A single tryptophan, the only one in its chain, sits at the end of a helix in the bacterial large ribosomal subunit protein uL23. Around it lie a short strand and the loops near both ends of the protein, and this surface is the target for a helical minibinder of 92 residues.

The target sequence is: MHPYSVIIKPVLSEKSNDVRENEGKYTFVIRRDATKEDVKKAVSKLWDVKVAKVQTLITRGKIKRRGMNFSKPTKTKKAVVTLAEGAKLPLFEEQ

The binder starts as: SLQRGFDRFFEKVERMSIMEALYALLYYLRMKRRLERLKEEAERDPRLARRHRYYMKLLFIVNFYIGRLMRSFLERGISEEEAERMVAALAQ

Predicted structure:
Amino acid sequence: MHPYSVIIKPVLSEKSNDVRENEGKYTFVIRRDATKEDVKKAVSKLWDVKVAKVQTLITRGKIKRRGMNFSKPTKTKKAVVTLAEGAKLPLFEEQ
Amino acid sequence: SLQRGFDRFFEKVERMSIMEALYALLYYLRMKRRLERLKEEAERDPRLARRHRYYMKLLFIVNFYIGRLMRSFLERGISEEEAERMVAALAQ
């Protein structure tokens, strides 16, 4: 899979930022058909970093109201990326 | 928030024409090159460690935006190499 097509968006929360900073783990929403190797290559290409480990999981989204109808829950695939020792992605902190 | 900024940009890219996406790609590639120079300068001086982290944060964001724009070209059947050639033509 083409590296640019793999990662959809980062997952950024205040809780995950603290853990990510101290543990070198970063979470991304990825394409459902992307493999762990696809994610590893994509992260390396986009940010020129070495990746030690990729863990993938699928989560079910919340049901949302749309006027008088309910949306179907979506399945979202996420990857938790652990960088090689000494590598960091910039953290999203306020400055 | 930063997450809202990503969401807004991704929504904007979905509505871009090919030409709008090419101009955006040119803009962010120029910004990336400038930020890379600033990061390297700040990296050499330990007193600028906060500034160095700030430039690295901006580079992360800019690279993600470039990646999203490139994905939009691929979805339209335009290769990475073709998009780069088209951007180079716009820069002249």

All structures here are models, and computation rather than experiment decides whether a mutation strengthens binding, weakens it or leaves it alone.

The tryptophan is the target's Trp47. The binder's third helix runs past it, reaching from target Tyr4 on one side to target Leu91 and Phe92 on the other. The first helix lies against target Lys9, Pro10 and Leu12, and the fourth reaches target Tyr4 and Lys45. Every mutation is in the binder, and each trial is compared with the baseline, the best design up to that point.

Q: What happens when Q3N in the first helix is combined with F60Y in the third?

A: The pair is predicted to impair binding and is dropped. In the baseline, binder Gln3 hydrogen-bonds to the backbone of target Leu12, and binder Phe60 rests against target Trp47, Leu89 and Pro90. A hydroxyl may be awkward in that greasy spot, but the variant has no reliable modelled placement, and either mutation could be responsible.

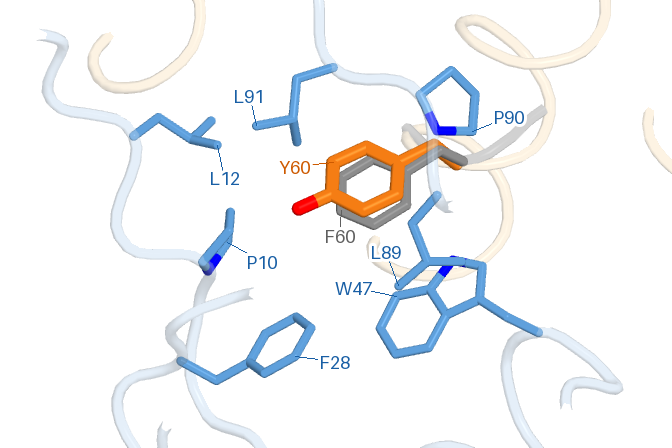
F60Y beside target Trp47, Leu89 and Pro90, with the old side chain in gray, the new one in orange and the target's residues in blue. Dashes in these pictures mark polar contacts in a single prediction; the description keeps to bonds found in a majority of the models.

Q: How does the design respond to F10V with G67K?

A: These mutations are predicted to impair binding, so the baseline stands. Binder Phe10 lies against target Lys9, while binder Gly67 only grazes target Tyr4 and Leu46. Valine shortens one side chain and lysine adds a long one where space may be tight. With no dependable model of the complex, both explanations remain guesses.

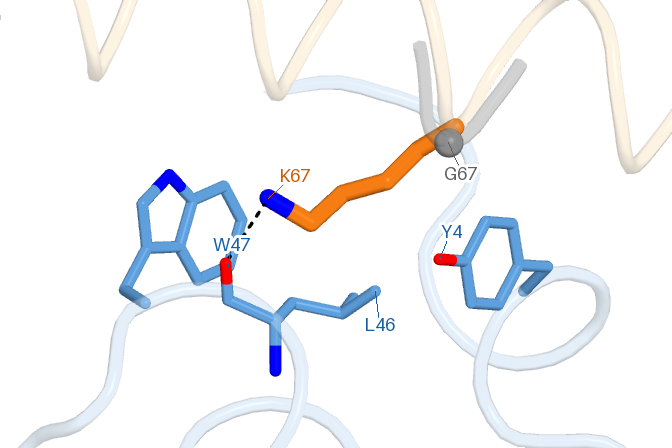
G67K near target Tyr4, Leu46 and Trp47.

Q: What does F64Y do in the third helix?

A: It is predicted to improve binding greatly and becomes the baseline. Binder Phe64 touches target Ile7, Lys9, Pro10 and Trp47. Tyr64 gives up Ile7 but keeps the others and adds a hydrogen bond to the backbone of target Ile8. The likely benefit is a ring that still covers the nonpolar surface while its hydroxyl finds a partner on the strand. Binder Phe60 also gains contact with target Pro10, while binder Phe10 leaves target Lys9.

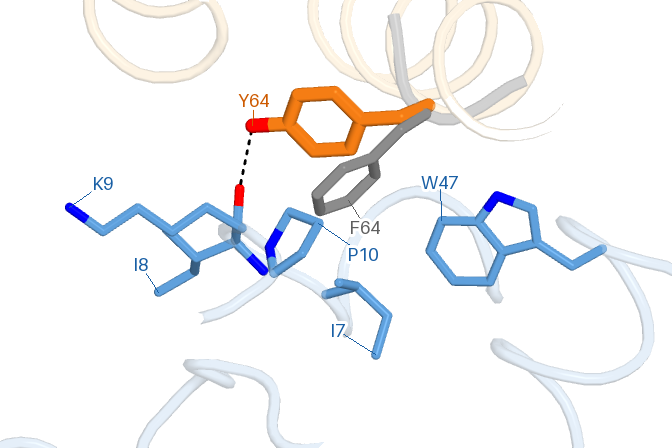
F64Y among target Ile8, Lys9, Pro10 and Trp47.

Q: What follows from R71N, further along that helix?

A: Binding is predicted to improve, and Asn71 is carried forward. Binder Arg71 lies on target Tyr4 and Ser5, but in the Tyr64 design it also comes close to the like charge of target Arg31. Asparagine keeps the packing and hydrogen-bonds to Ser5. Relief from repulsion and the new bond plausibly both help.

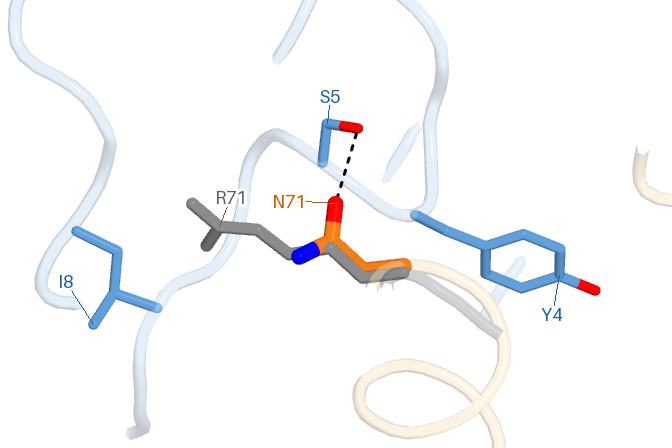
R71N next to target Tyr4 and Ser5.

Q: How do F60L and R68A fare together?

A: They are predicted to impair binding severely and are discarded. In the baseline, binder Phe60 nestles among target Pro10, Trp47, Leu89 and Leu91, and binder Arg68 hydrogen-bonds to the backbone of target Ile7. Leucine offers less surface than the ring, and alanine has no side-chain donor. The variant finds no convincing position on the target, and the two effects cannot be separated.

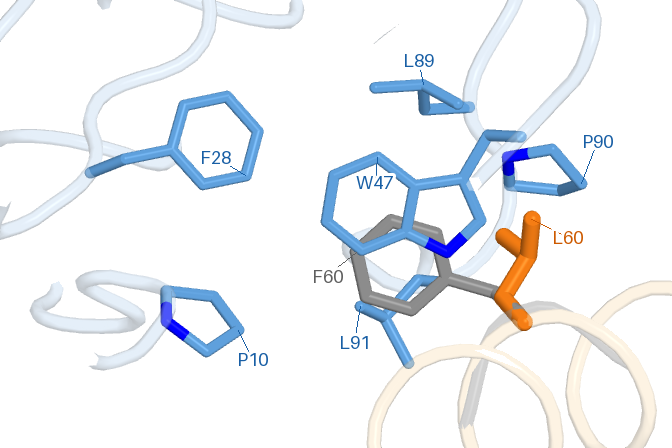
F60L amid target Pro10, Trp47, Leu89 and Leu91.

Q: What is the effect of N71T?

A: Threonine is predicted to impair binding, and Asn71 stays. Binder Thr71 still touches target Ser5, but it hydrogen-bonds to the backbone of target Tyr4 instead of to Ser5 and no longer packs against Tyr4. Being small and polar is apparently not enough here, and the reach and shape of the amide may matter too.

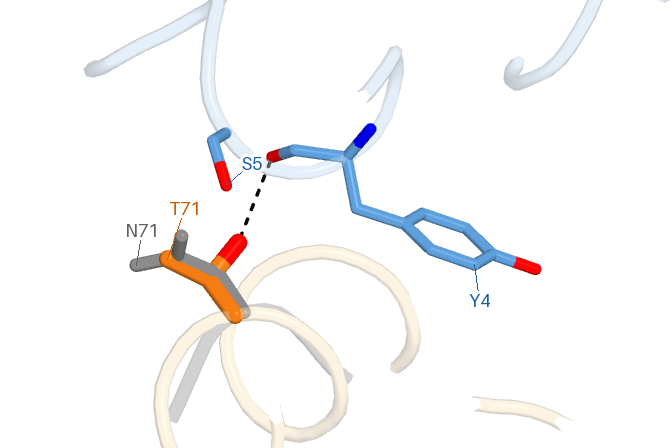
N71T beside target Tyr4 and Ser5.

Q: What about K57Q, earlier in the third helix?

A: Predicted binding is essentially unchanged, so the baseline keeps its lysine. Binder Lys57 lies along target Pro90, Phe92 and Glu93, whereas Gln57 touches Pro90 and Leu91. One set of contacts with this loop replaces another, which suggests that the positive charge contributes little.

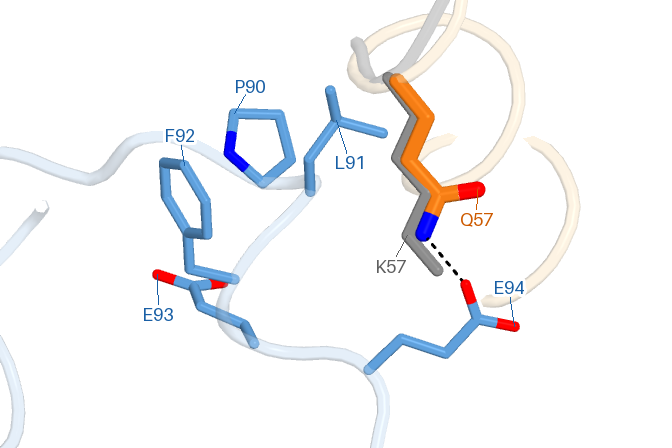
K57Q against the target loop from Pro90 to Glu94.

Q: What comes of pairing Q3E with I61V?

A: The pair is predicted to leave binding about where it is and is not adopted. Binder Gln3 hydrogen-bonds to the backbone at target Pro10 and Leu12, while Glu3 keeps the Leu12 bond and packs on that residue. Binder Ile61 has no consistent target contact in this baseline, and Val61 merely brushes target Leu91. Modest changes at the edge fit the neutral result.

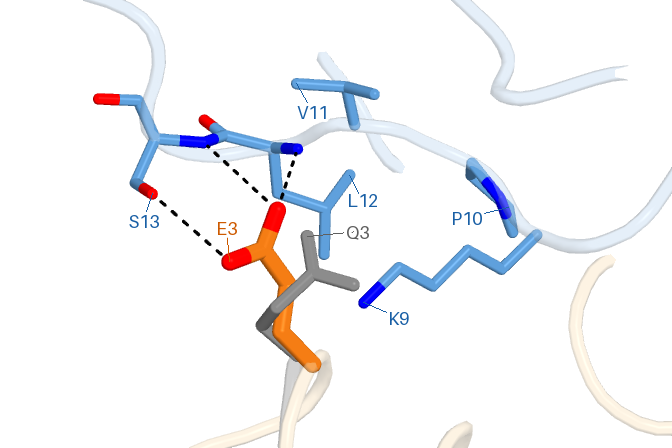
Q3E near target Pro10, Val11 and Leu12.

Q: What happens with Q3R and E80W, at opposite ends of the interface?

A: A large impairment of binding is predicted, and neither is kept. In the baseline, binder Glu80 hydrogen-bonds to target His2 and Tyr4 and forms a salt bridge with target Lys45. Tryptophan cannot supply that charge pairing, and arginine may disturb the backbone bonds made by binder Gln3. No trustworthy complex emerges to show which matters more.

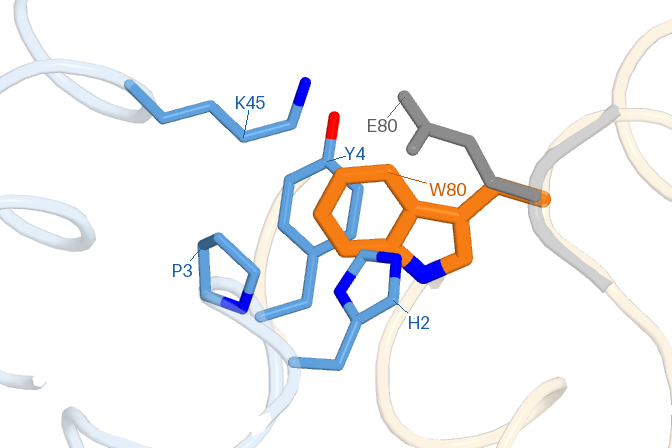
E80W laid onto the earlier design's pose, near target His2, Tyr4 and Lys45.

Q: How does the combination of K57H and R68Q turn out?

A: It is predicted to improve binding, and both mutations enter the baseline. Where binder Lys57 only packs along the target's loop, His57 touches target Leu91, Phe92 and Glu94 and hydrogen-bonds to Glu94 and the Phe92 backbone. Binder Gln68 preserves the bond that Arg68 makes to the backbone of target Ile7. Nearby, binder Arg53 gains a salt bridge with target Glu21 and contact with Phe92. The histidine's bonds are an attractive explanation, but neither mutation is tested alone, so the credit belongs to the pair.

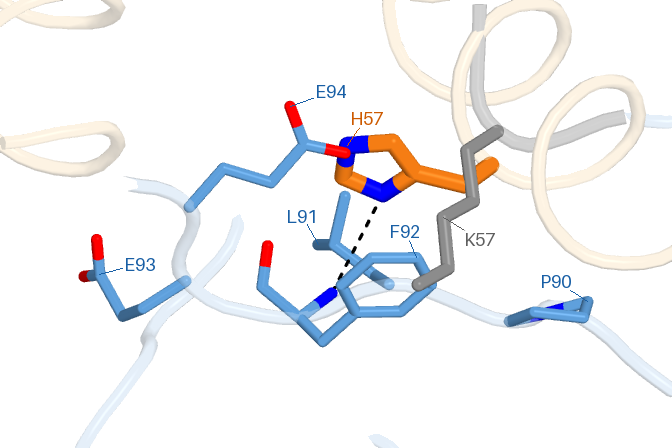
K57H beside target Leu91, Phe92 and Glu94.

Q: What does the design make of Y64E?

A: This mutation is predicted to impair binding heavily and is set aside, with no reliable placement on the target. Binder Tyr64 packs against target Ile8, Lys9, Pro10 and Trp47 while bonding to the Ile8 backbone. Glutamate might seem a partner for Lys9, but it removes both the ring and the hydroxyl donor and probably puts a charge against nonpolar surface.

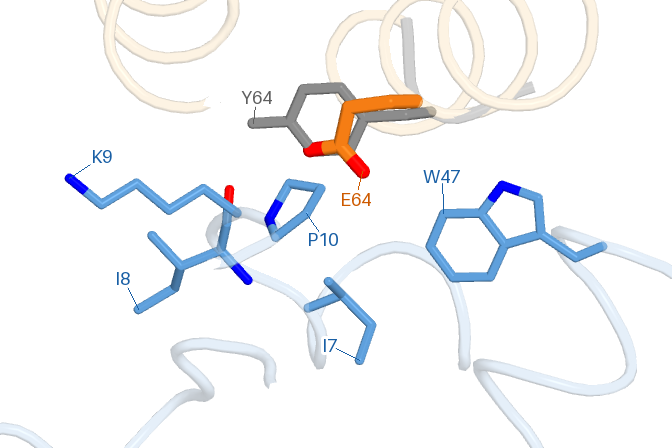
Y64E laid onto the earlier design's pose, among target Ile8, Lys9, Pro10 and Trp47.

Q: What does Q3N do by itself?

A: Little change in binding is predicted, and Gln3 remains. The shorter binder Asn3 loses the bonds to the backbone of target Pro10 and Leu12 and hardly reaches either, so those bonds seem dispensable. This casts suspicion on F60Y in the first trial, although the baseline has changed since then.

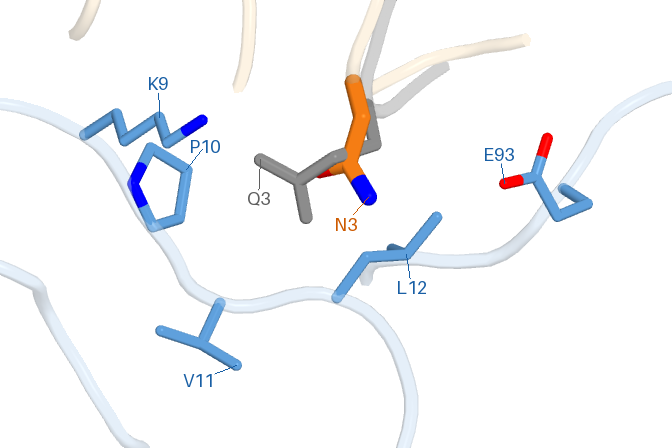
Q3N near target Pro10 and Leu12.

Q: Where does R53Y leave the design?

A: Binding is predicted to hold roughly steady, and the mutation is not taken up. Binder Tyr53 packs on target Pro90 and Phe92 as Arg53 does, but lacks the salt bridge to target Glu21. Either that bridge is worth little, or the ring and small contact gains elsewhere make up for it.

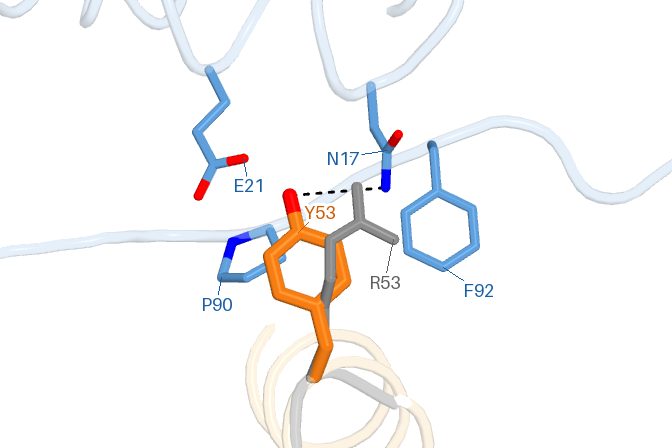
R53Y with target Glu21, Pro90 and Phe92.

Q: What is the result of F60D?

A: Aspartate is predicted to impair binding, so Phe60 is retained. Binder Asp60 keeps the main-chain hydrogen bond to target Trp47, still touches Trp47 and Leu91, and adds a bond to the Leu91 backbone. However, it loses the ring's contacts with target Pro10, Phe28 and Leu89, and binder Arg53 parts from target Glu21 and Phe92. An extra hydrogen bond seems poor compensation for leaving a hydrophobic pocket underfilled.

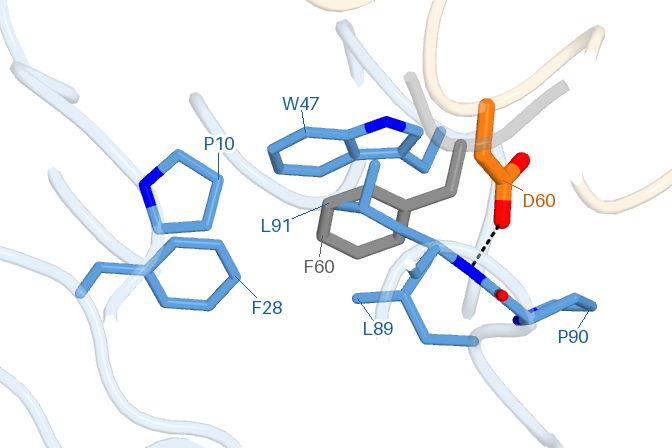
F60D among target Pro10, Phe28, Trp47, Leu89 and Leu91.

Q: How does Q3K compare with the baseline?

A: The two are predicted to bind about equally, and the baseline is unchanged. Binder Lys3 gives up glutamine's backbone hydrogen bonds and only skims target Leu12 and Glu93. It forms no salt bridge with that glutamate, so its charge appears to go unused.

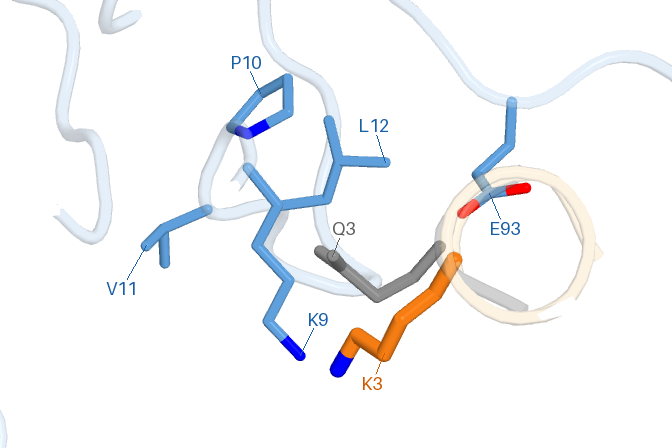
Q3K near target Leu12 and Glu93.

Q: And what of Q3M?

A: Methionine is predicted to make no appreciable difference to binding and is not carried forward. Binder Met3 trades the hydrogen bonds for packing along target Lys9, Pro10, Val11 and Leu12. This position seems to accept a nonpolar side chain as readily as a polar one.

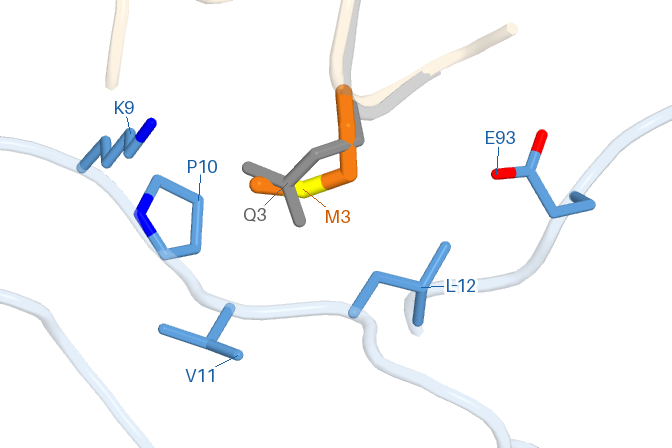
Q3M along target Lys9, Pro10, Val11 and Leu12.

Q: What happens when E80K reverses a charge in the fourth helix?

A: The reversal is predicted to impair binding, and Glu80 stays. Binder Lys80 still packs on and hydrogen-bonds to target Tyr4, but the salt bridge with target Lys45 becomes a close approach of like charges, the probable cause. Binder Asn71 also loses its bond to target Ser5.

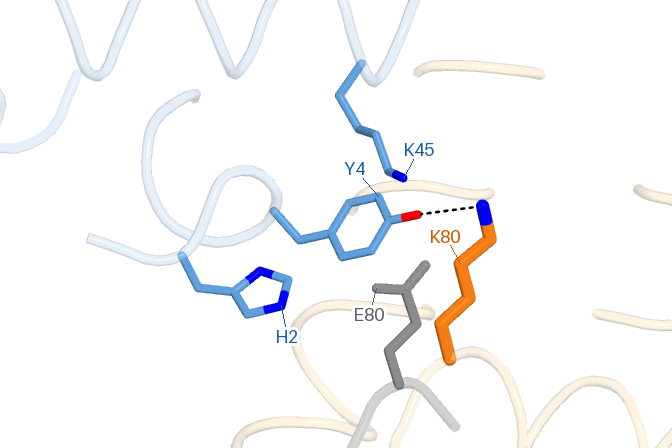
E80K beside target Tyr4 and Lys45.

Q: What is the outcome of F6N together with F60R?

A: Binding is predicted to be sharply impaired, and both are rejected. In the baseline, binder Phe6 covers target Pro10 and Leu91, and binder Phe60 meets the same residues from within its pocket. Replacing both rings with polar side chains plausibly breaks up this nonpolar cluster. The variant cannot be placed with confidence, and the share due to each mutation is unknown.

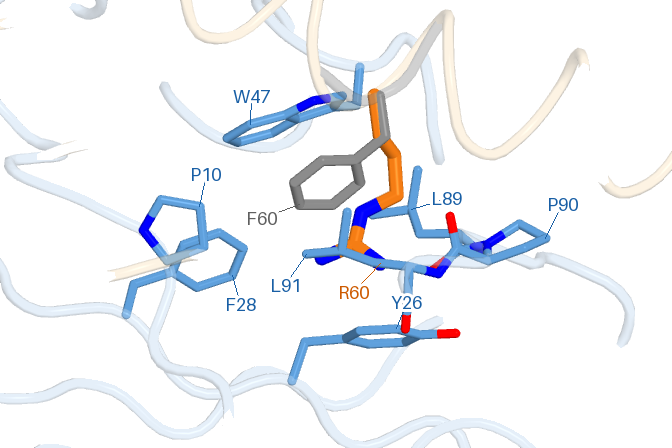
F60R laid onto the earlier design's pose, among target Pro10, Phe28, Trp47 and Leu91.

Q: What does Y64D do?

A: It is predicted to impair binding by a wide margin, so Tyr64 remains. Binder Asp64 scarcely reaches target Pro10 and Trp47, and both the packing on target Ile8 and Lys9 and the bond to the Ile8 backbone are gone. Binder Arg53 and Met56 lose contacts too. As with glutamate, an acid appears unable to stand in for the ring and its hydroxyl.

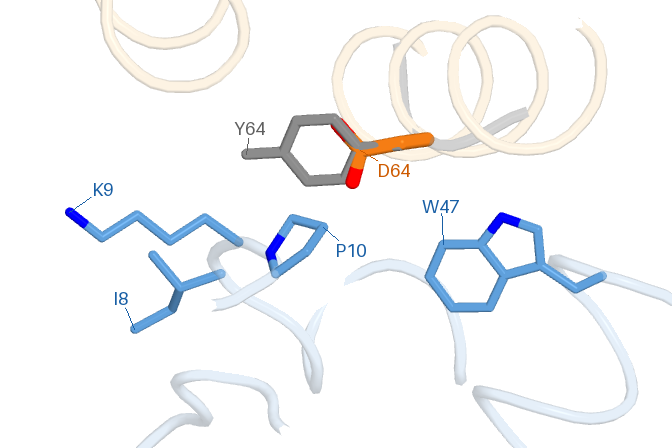
Y64D near target Ile8, Lys9, Pro10 and Trp47.

The best design overall carries K57H, F64Y, R68Q and R71N. It is predicted to bind far better than the starting design, and its interface is modelled with confidence.

Its sequence is: SLQRGFDRFFEKVERMSIMEALYALLYYLRMKRRLERLKEEAERDPRLARRHRYYMHLLFIVNYYIGQLMNSFLERGISEEEAERMVAALAQ

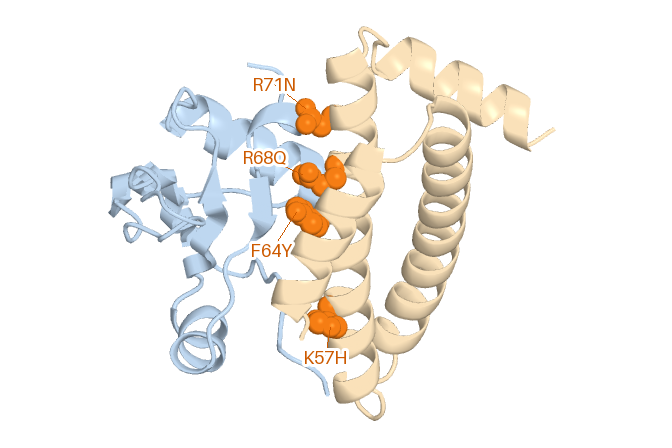
The whole final complex, with the target in pale blue, the binder in pale orange and the side chains that differ from the start as orange spheres.

For this target, the predictions favor an aromatic center on the binder's third helix. Phe60 fills the pocket formed by target Pro10, Phe28, Trp47, Leu89 and Leu91. Tyr64 covers target Pro10 and Trp47 while hydrogen-bonding to the Ile8 backbone, and it brings the largest predicted gain. Binder Phe6 extends this nonpolar cluster, although it is never changed alone.

Around that center, the predictions favor well-matched polar side chains: asparagine at binder position 71 for target Ser5, and glutamate at 80 for target Lys45. They also favor, as a pair, histidine at 57 for the target loop around Phe92 and Glu94 and glutamine at 68 for the target's Ile7 backbone. Binder position 3 tolerates varied chemistry, and 53 accepts arginine or tyrosine.

The predictions argue against acids at binder position 64, aspartate at 60, arginine or threonine in place of Asn71, and a positive charge facing target Lys45. Every variant that replaces Phe60 is predicted to bind worse, though most carry a second mutation, so keeping that ring is the choice the models best support.